Substitutions in a nanobody against a Polaromonas ankyrin repeat protein

The target is an ankyrin repeat domain-containing protein from Polaromonas sp., and the sequence used here may be a single domain of it. The site is a surface of helices and adjoining loops where exposed aromatic and aliphatic side chains lie among polar and charged ones.

Target sequence: MDRAFNADSLPIVRALLASGANVNACDSNNDQLIHSVASFGDVELLTSVIAAGGNVNASNNYRVQPIQLAALWGKTAMLQALIAAGADIHTLALSGKQPIHNAAKSKSAEALKILIGAGSNVNAKDDDGRRPLDFALQSGTSEMVAVLRAAGAVTGAN

Starting nanobody: QVQLVESGGGLVQAGGSLRLSCAASGLPSNINVRGWFRQAPGKEREFVAAINSINFKAYADSVKGRFTISRDNSKNTQYLQMNSLKPEDTAVYYCAAGPPYYFGYDDGDVYWGQGTQVTVSS

Structure prediction before any mutation:
């Protein structure tokens, strides 16, 4: 399944940044512009937000950071750019999930490979004791399962 | 009880326009991303558009420039304005609502409408 996202927000975001708007303003879930960029934007926009003072490790009310959103949406270029910019690959959301759990839900084996290559723990448990392989077996692809098993992943049931 | 109810579908000539609406009720407060998906016969459901709580919008490449998503928070309703319709836009259109980090994937708290048929004749 190929999915392409094109955000029509890029000119608007560039205009806001040029006008001196506060890049760290947030909504009622404490989502900031950088969370929206990680989900719906591109690497050029990420670079602009960071240059304007955006926090690569900003947490919302769920303790979700931009890297978890890029991982969940399978946005591999964004994921690589966030890692290069110092995103915490081990960050914990309120559910105890780390970016590798989100990538295991993304249907993108490439997102998993990126996080594994960056040093993510393939056997990290969330608060329910579930590991990345548990998510890939439930709703992922055979390629994702193979990638995780090759890296030493096991199920959380044992 | 969560409900998402689509309306505004129908038959339209190629090049025409339709506006879909989706009235929501009972959504938990953490459900603040709205979207539209579509499914043509024999195909997987595909992403069309999404809008977040600060009006960031994303579109599938196939609809960019022709479709516009919007929302009216006072009516708890989201809209899809579909212009320059093509026969390949024929599908059942579903509205969706989800939390910021689960939207668009099959696990967790994504809510779906029943769907509304859009048929574009050549």
């Amino acid at each position: 399944m190929d999915r392409a996202f094109n955000a029509d927000s890029l000119p608007i975001v560039r205009a806001l940044l040029a006008s001196g708007a506060n890049v760290n303003a947030c909504d009622s879930n404490n989502d900031q512009l950088i969370h929206s960029v990680a989900s719906f934007g591109d690497v050029e926009l990420l670079t602009s937000v960071i240059a304007a003072g955006g926090n690569v490790n900003a947490s919302n009310n769920y303790r979700v950071q931009p890297i978890q959103l890029a991982a969940l949406w399978g946005k591999t270029a964004m994921l690589q750019a966030l890692i290069a910019a110092g995103a915490d690959i081990h960050t914990l959301a309120l559910s105890g999930k780390q970016p590798i759990h989100n990538a295991a839900k993304s249907k993108s084996a490439e997102a998993l490979k990126i996080l594994i290559g960056a040093g993510s723990n393939v056997n990290a448990k969330d608060d329910d004791g579930r590991r990345p392989l548990d998510f890939a077996l439930q709703s992922g692809t055979s390629e994702m399962v193979a990638v995780l098993r090759a890296a030493g992943a096991v199920t959380g049931a044992n | 009880q969560v409900q998402l109810v689509e309306s505004g579908g129908g038959l339209v000539q190629a090049g025409g326009s339709l506006r879909l609406s989706c009235a929501a009720s009972g959504l938990p407060s953490n459900i603040n991303v709205r979207g539209w998906f579509r499914q043509a016969p024999g195909k997987e459901r595909e992403f069309v558009a999404a809008i977040n709580s600060i009006n960031f919008k994303a579109y599938a490449d196939s609809v960019k420039g022709r479709f516009t998503i919007s929302r009216d928070n006072s009516k708890n309703t989201q809209y899809l304005q579909m212009n320059s319709l093509k026969p390949e836009d024929t599908a059942v259109y579903y509205c969706a609502a989800g939390p910021p980090y689960y939207f668009g994937y099959d696990d967790g708290d994504v809510y779906w409408g029943q769907g509304t048929q859009v048929t574009v004749s050549s």

Numbering is sequential along each chain and follows no antibody scheme. All structures and binding outcomes here are computed predictions, with nothing measured. Each round modifies the best design so far, called the parent sequence.

At the start, the binder's CDR2 gathers around target Phe40 and Ser36. Its CDR3 reaches toward target Tyr62, Leu69, Trp73 and Lys105, and its CDR1 also meets Tyr62.

Round 1. If the binder takes on F103Y, its engagement with the target will likely be impaired. Binder Phe103, in CDR3, rests against target Trp73. Tyrosine keeps the ring and adds a hydroxyl, which may be costly to bury there, but the variant has no reliable placement from which to check this. The parent sequence stays.

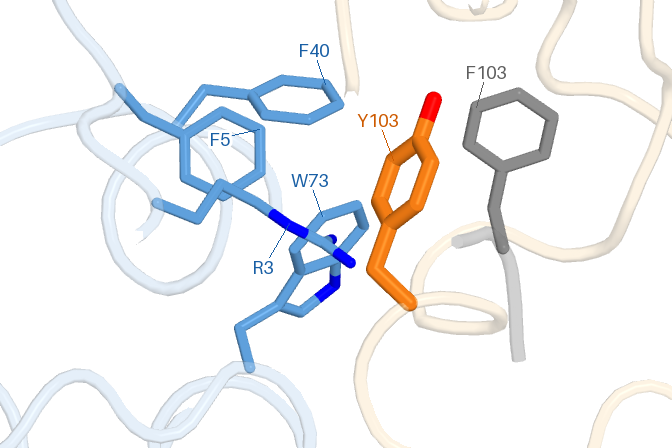
F103Y laid onto the earlier design's pose near target Phe40 and Trp73, with the old side chain gray, the new one orange and target residues blue. The close-ups each come from a single predicted structure, whose polar contacts are dashed; the text counts only contacts that most of the models share.

Round 2. Logged Y101R. Predicted affinity for the target: worsened. Binder Tyr101, in CDR3, lies across target Tyr62, Val64 and Leu69, and with arginine the complex cannot be modelled with confidence. A flexible, charged side chain is probably a poor replacement for a flat ring on this largely nonpolar patch. Tyr101 is kept.

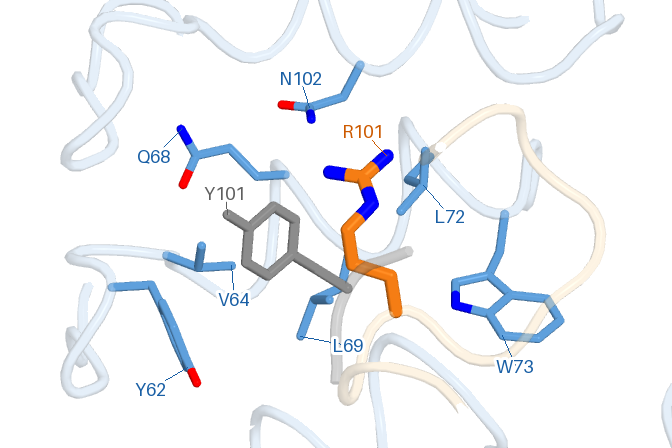
Y101R laid onto the earlier design's pose, with target Tyr62, Val64 and Leu69.

Round 3. Carrying N30Q, the binder is predicted to bind like the parent sequence. Binder Asn30, in CDR1, leans on target Tyr62, whereas the longer glutamine has a backbone hydrogen bond to target Asn29. Binder Tyr105 also gains contact with target Lys105. The exchanges appear to balance, and the substitution is not carried forward.

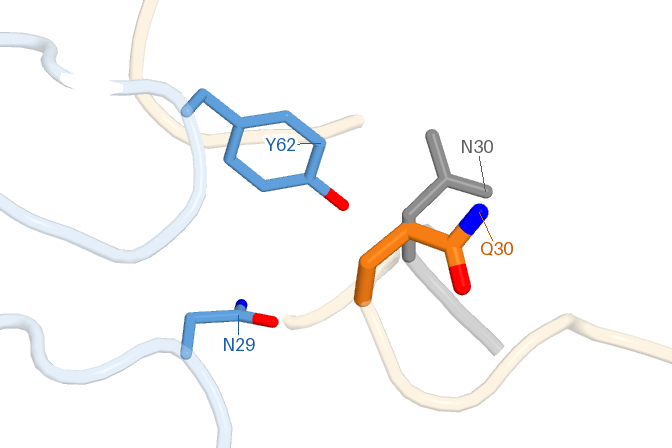
N30Q with target Asn29 and Tyr62.

Round 4. Our model estimates that F56H, Y59N and P100S together diminish binding. In CDR2, binder Phe56 nestles among target Ser9, Val13, Leu33, Ser36, Val37 and Phe40, and binder Tyr59 meets target Asp8. In CDR3, binder Pro100 sits against target Asp31. All the replacements are more polar, and the variant finds no dependable pose. Histidine in a greasy pocket is a plausible cause, but the effects cannot be separated. All are dropped.

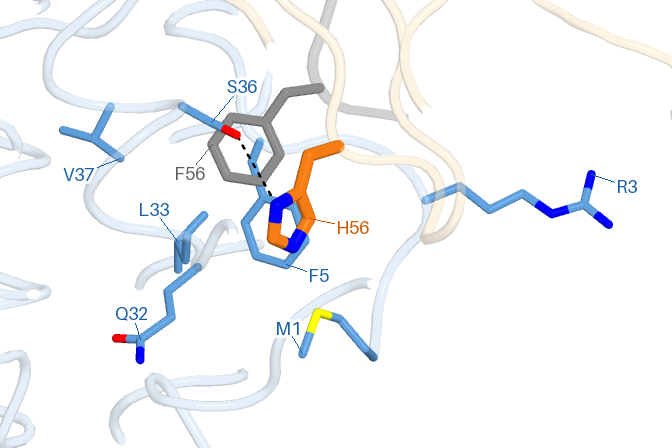
F56H with target Phe5, Leu33, Ser36 and Val37.

Round 5. If the binder takes on Y105L, its engagement with the target will likely be preserved. Binder Tyr105, in CDR3, contacts target Leu72 and Ser106, while leucine contacts target Leu72 and Lys105. The pose shifts, giving binder framework Glu44 a salt bridge to target Lys107 and bringing binder Phe47 against target Trp73. An aromatic ring seems unnecessary here, but with no predicted gain the parent sequence stays.

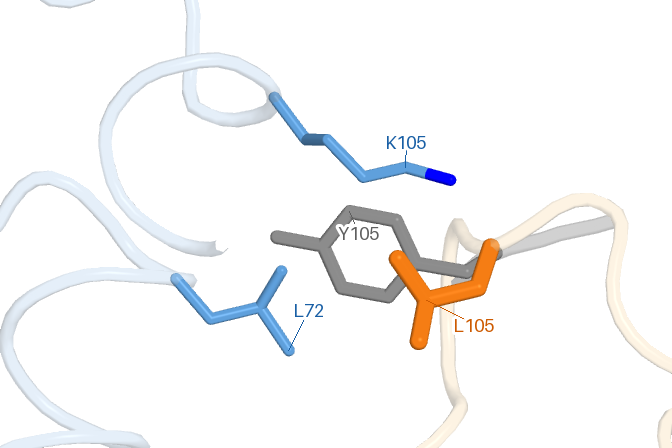
Y105L with target Leu72 and Lys105, the old binder laid onto the new pose.

Round 6. Logged F56R. Predicted affinity for the target: worsened. Binder Phe56 fills the hollow lined by target Val13, Leu33, Val37 and Phe40, and the arginine variant has no trustworthy docking arrangement. That lining offers no acidic partner, so burying a positive charge is probably unfavorable. Phe56 is kept.

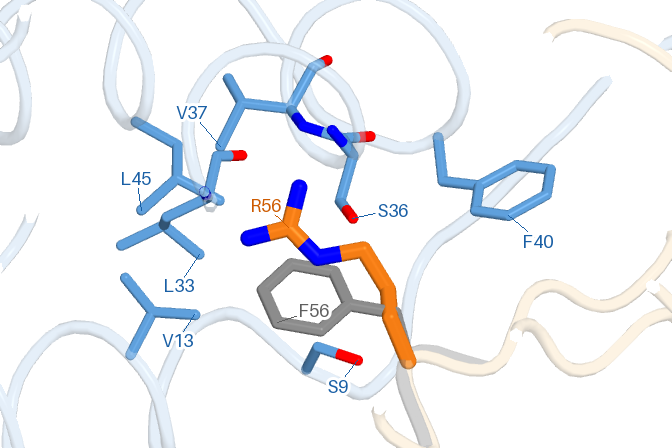
F56R laid onto the earlier design's pose, with target Val13, Leu33, Val37 and Phe40.

Round 7. Carrying N30E, the binder is expected to bind about as well as the parent sequence. Like glutamine, glutamate at this CDR1 position gives up the contact with target Tyr62 and shows a backbone hydrogen bond to target Asn29. A backbone bond needs no particular side chain, which may explain why both amide and acid are tolerated. Asn30 remains in the binder.

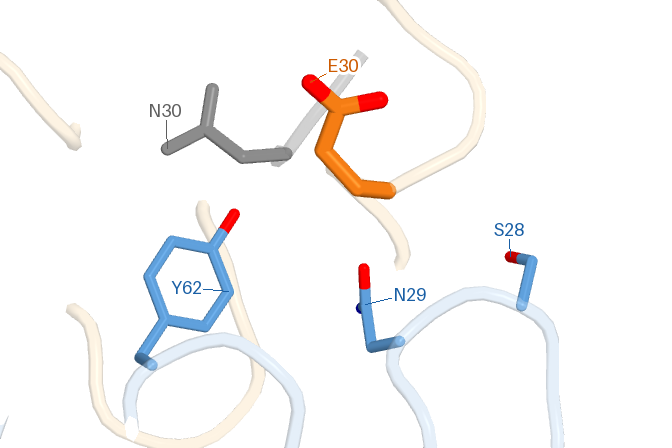
N30E with target Ser28, Asn29 and Tyr62.

Round 8. Our model estimates that F56Y diminishes binding. Only a hydroxyl is added to the binder ring that sits among target Val13, Leu33, Val37 and Phe40, yet the predicted pose becomes uncertain. Taken with the arginine result, this suggests a snug pocket with little tolerance for extra length or polarity. The substitution is discarded.

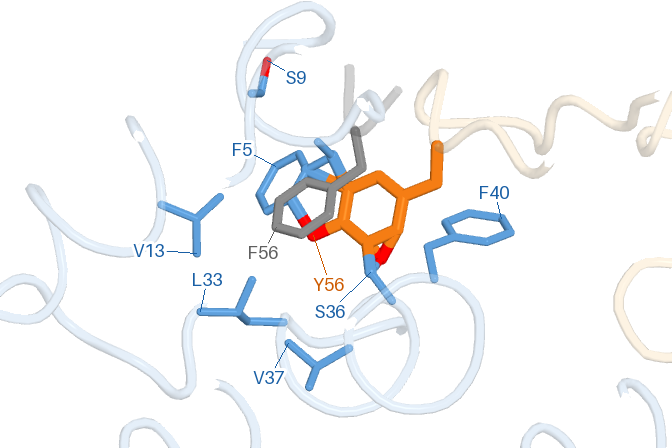
F56Y with target Val13, Leu33, Val37 and Phe40.

Round 9. If the binder takes on F103K, its engagement with the target will likely be impaired. Lysine replaces the CDR3 ring beside target Trp73 with a charged chain, and no convincing placement emerges. Both replacements tried here add polarity, so the position seems to prefer a nonpolar ring, whether for contact or for shaping the loop. Phe103 is kept.

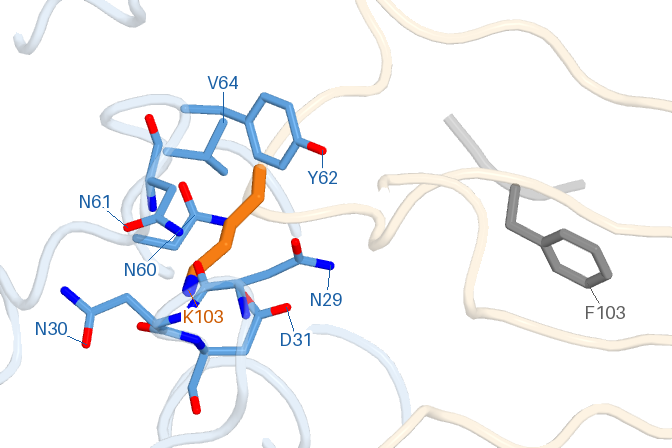
F103K laid onto the earlier design's pose, with target Asn29, Asp31, Tyr62 and Val64.

Round 10. Logged I54L. Predicted affinity for the target: improved. Binder Ile54, in CDR2, only grazes target Ser36, while leucine also brushes target Ser9 and Leu33. Moving the branch farther from the backbone may let the side chain follow the rim of the pocket holding binder Phe56, although such light contacts explain the gain only in part. This variant becomes the parent sequence.

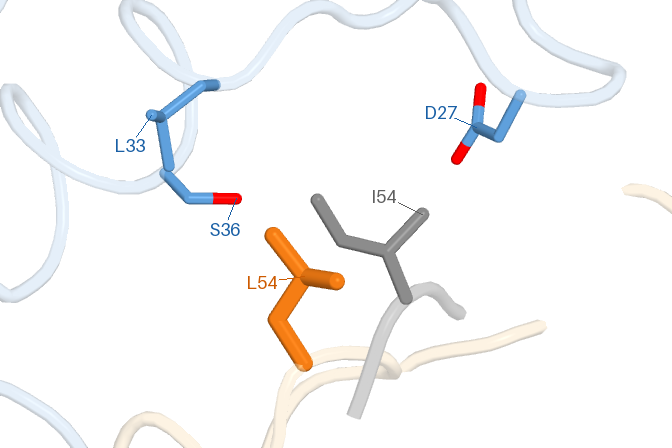
I54L with target Asp27, Leu33 and Ser36.

Round 11. Carrying N55G, P100M and V110L, the binder is predicted to bind far better than the parent sequence. In CDR3, binder Pro100 skims target Asn29, Asp31, Leu69 and Trp73, whereas methionine settles against target His35, Ser36, Ser39 and Leu69. Binder Gly55, in CDR2, keeps the backbone hydrogen bond that asparagine makes to target Ser9. Neither valine nor leucine at binder position 110 contacts the target steadily.

Elsewhere, binder Asn32 gains a hydrogen bond to target Asp31, binder Val33 meets target Phe40 and binder Tyr59 meets target Asn6, while binder Tyr101 loses its packing against target Tyr62. A long, pliable methionine filling space that proline cannot reach is an appealing explanation, but no variant isolates it. All three substitutions enter the parent sequence.

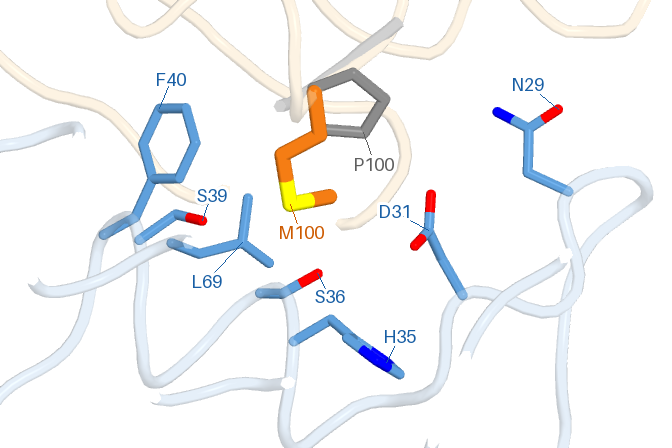
P100M with target His35, Ser36, Ser39 and Leu69.

Round 12. Our model estimates that M100G, G104P and D107E, all in CDR3, together diminish binding sharply. Binder Gly100 gives up the methionine's seat and only skims target Asn29 and Asp31. Binder Pro104 brushes target Leu72, where glycine has no steady contact. Binder Asp107 forms salt bridges with target Lys97, Lys105 and Arg130, but glutamate instead lies against target Tyr62 and Val64 and hydrogen bonds to target Ser95.

The pose shifts. Binder Tyr101 and Tyr102 find new contacts, while binder Asn32, Val33 and Tyr59 lose their links to target Asp31, Phe40 and Ala4, respectively. Lost packing, a reshaped loop and lost charge pairing could each contribute. None of the substitutions is kept.

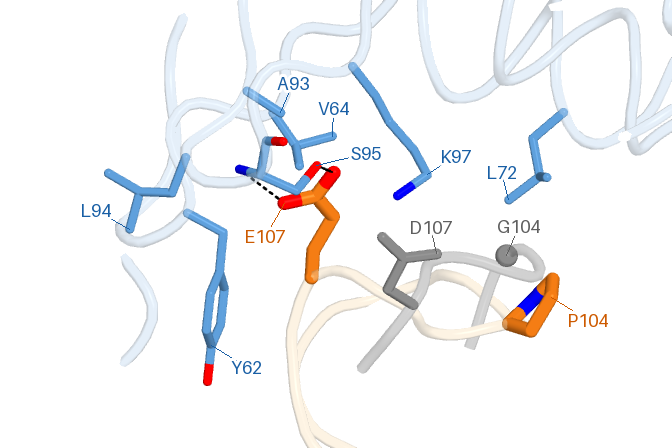
D107E and G104P with target Tyr62, Val64, Leu72 and Ser95, the old binder laid onto the new pose.

Round 13. If the binder takes on F56T, its engagement with the target will likely be severely impaired. Threonine touches target Leu10 and Phe40 but gives up the ring's contacts with target Val13, Leu33, Ser36 and Val37. Binder Val33 also leaves target Phe40, binder Tyr59 loses its backbone bond to target Ala4, and binder Asp107 parts from target Arg130. A small polar side chain probably leaves the pocket underfilled and loosens the wider interface. Phe56 stays.

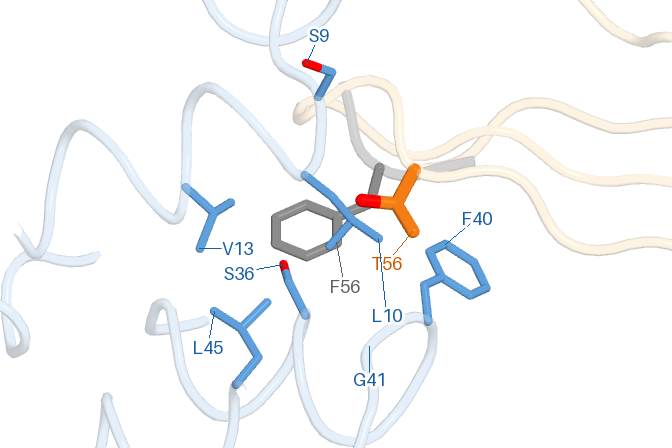
F56T with target Leu10, Val13, Ser36 and Phe40.

Round 14. Logged Y59K. Predicted affinity for the target: maintained. Binder Tyr59, in CDR2, pairs backbone to backbone with target Ala4 and rests against target Asn6. Lysine makes only glancing contact with target Asp2 and Ala4, so the tyrosine's interactions with this N-terminal stretch seem dispensable. The parent sequence is unchanged.

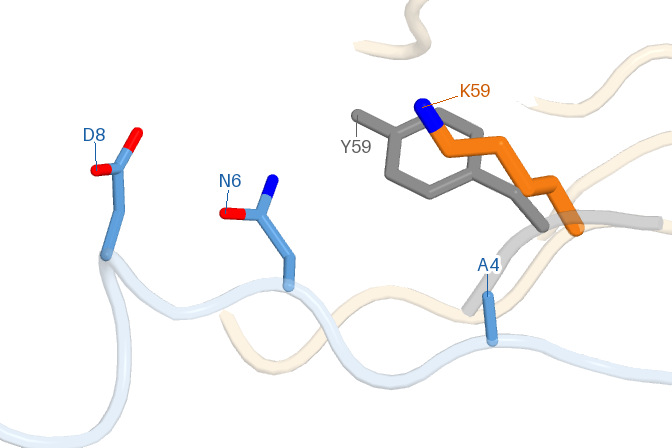
Y59K with target Ala4, Asn6 and Asp8.

Round 15. Carrying S29F, A50L and Y105M, the binder is predicted to bind worse than the parent sequence. Binder Phe29, in CDR1, keeps serine's backbone hydrogen bond to target Ser28 and adds packing there. Binder Leu50, in CDR2, retains alanine's contact with target Phe40 and also reaches target Trp73. Binder Met105 sits more firmly than tyrosine against target Leu72 and Lys105, and binder Ser53 gains a hydrogen bond to target Asp27.

However, binder Val33 and Asn52 lose their packing against target Phe40, and binder Asn30 loses its backbone bond to target Asn29. Leucine may crowd its neighbors away from Phe40, though no single substitution can be blamed. The set is dropped.

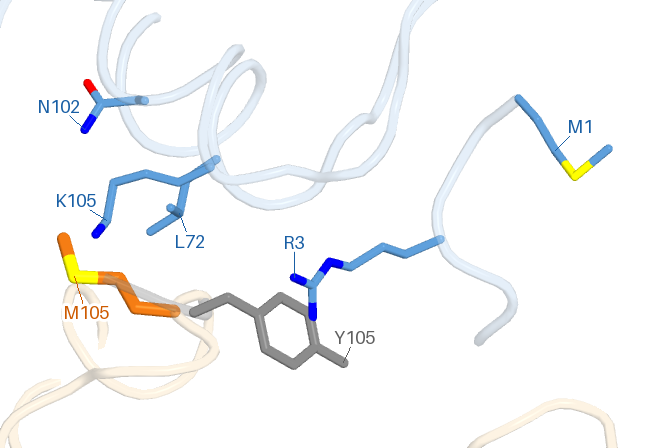
Y105M with target Leu72, Asn102 and Lys105.

Round 16. Our model estimates that D106S leaves binding about the same. Binder Asp106, in CDR3, lightly touches target Leu72 and Lys105, and serine makes no lasting contact. The neighboring binder Asp107 loses its salt bridges to target Lys105 and Arg130, suggesting that these pairs add little, perhaps because water competes for the charges. The parent sequence stays.

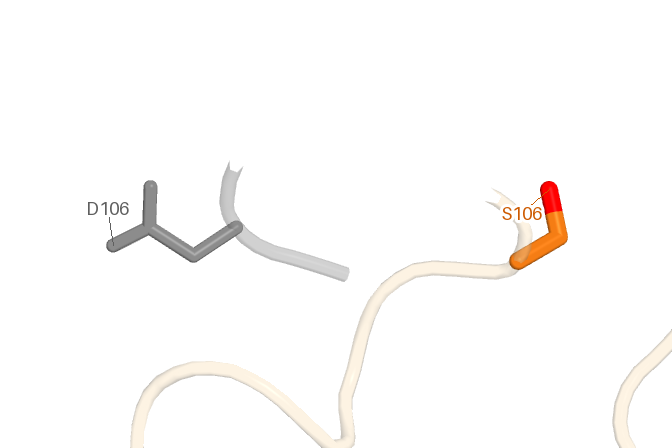
D106S with the old binder laid onto the new pose and no target residue close enough to be drawn.

Round 17. If the binder takes on V33Y, its engagement with the target will likely be greatly impaired. Both valine and tyrosine at this CDR1 position touch target Phe40. Binder Phe56 gains a backbone hydrogen bond to target Ser9, but binder Met100 loses contact with target Ser36 and binder Tyr59 with target Asn6. The bulky ring may wedge the surfaces apart, although these modest changes do not fully account for so large a drop. Val33 is kept.

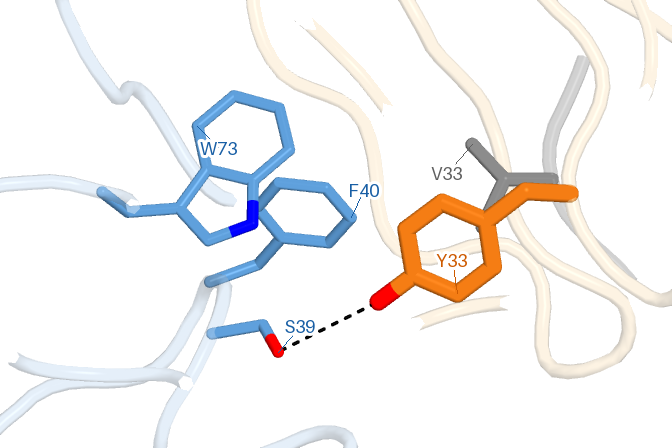
V33Y with target Ser39, Phe40 and Trp73.

Round 18. Logged Y59H. Predicted affinity for the target: maintained. Histidine gives up binder Tyr59's backbone pairing with target Ala4 and its contact with target Asn6, and merely brushes target Phe5. Binder Asp107 again loses its salt bridges to target Lys105 and Arg130. This supports the reading that neither set of interactions is decisive. The substitution is not adopted.

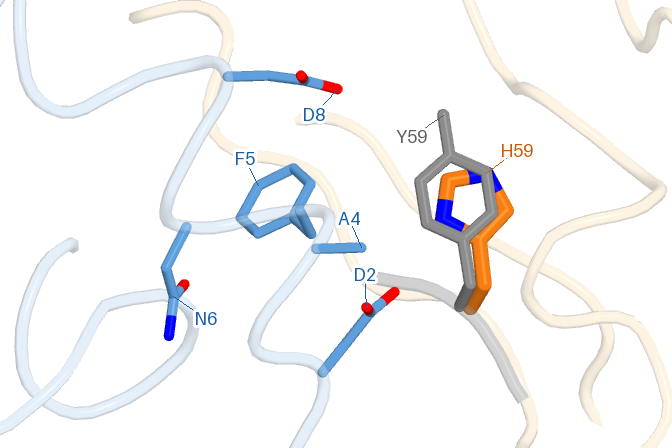
Y59H with target Ala4, Phe5 and Asn6.

The best design overall comes from round 11 and carries I54L, N55G, P100M and V110L. It is predicted to bind far better than the starting nanobody, with moderate confidence in the modelled interface.

Final nanobody: QVQLVESGGGLVQAGGSLRLSCAASGLPSNINVRGWFRQAPGKEREFVAAINSLGFKAYADSVKGRFTISRDNSKNTQYLQMNSLKPEDTAVYYCAAGPMYYFGYDDGDLYWGQGTQVTVSS

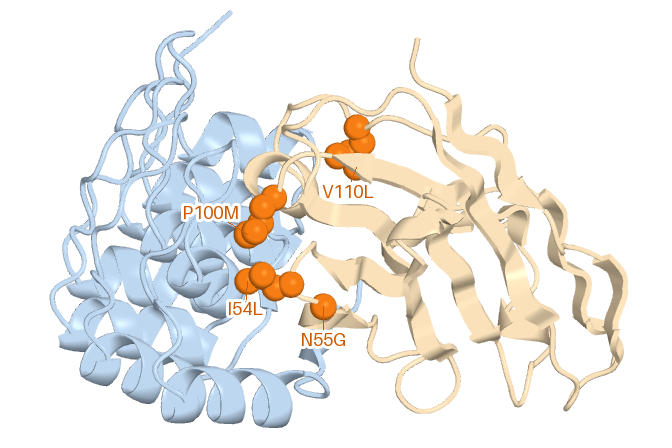
The whole final complex, with the target pale blue, the binder pale orange and the side chains that differ from the start as orange spheres.

The predictions favor a binder built around the nonpolar surface at target Val13, Leu33, Val37 and Phe40. Binder position 56 fits it best with phenylalanine, leucine is preferred to isoleucine at 54, and compact residues such as Val33 and Ala50 appear to suit the space beside target Phe40. In CDR3, the predictions favor Tyr101 over target Val64 and Leu69, and phenylalanine at 103, although that ring is not among the final contacts. Binder Met100, against target His35, Ser36, Ser39 and Leu69, is favored as part of a set with Gly55 and Leu110.

Binder positions 30, 59, 105 and 106 look tolerant of the single substitutions tried. Binder Asp107 complements the target's basic patch, but its salt bridges to Lys105 and Arg130 seem optional. The predictions argue against polar or charged replacements at binder positions 56 and 103, arginine at 101, a bulky ring at 33, and new contacts that come at the expense of packing around target Phe40.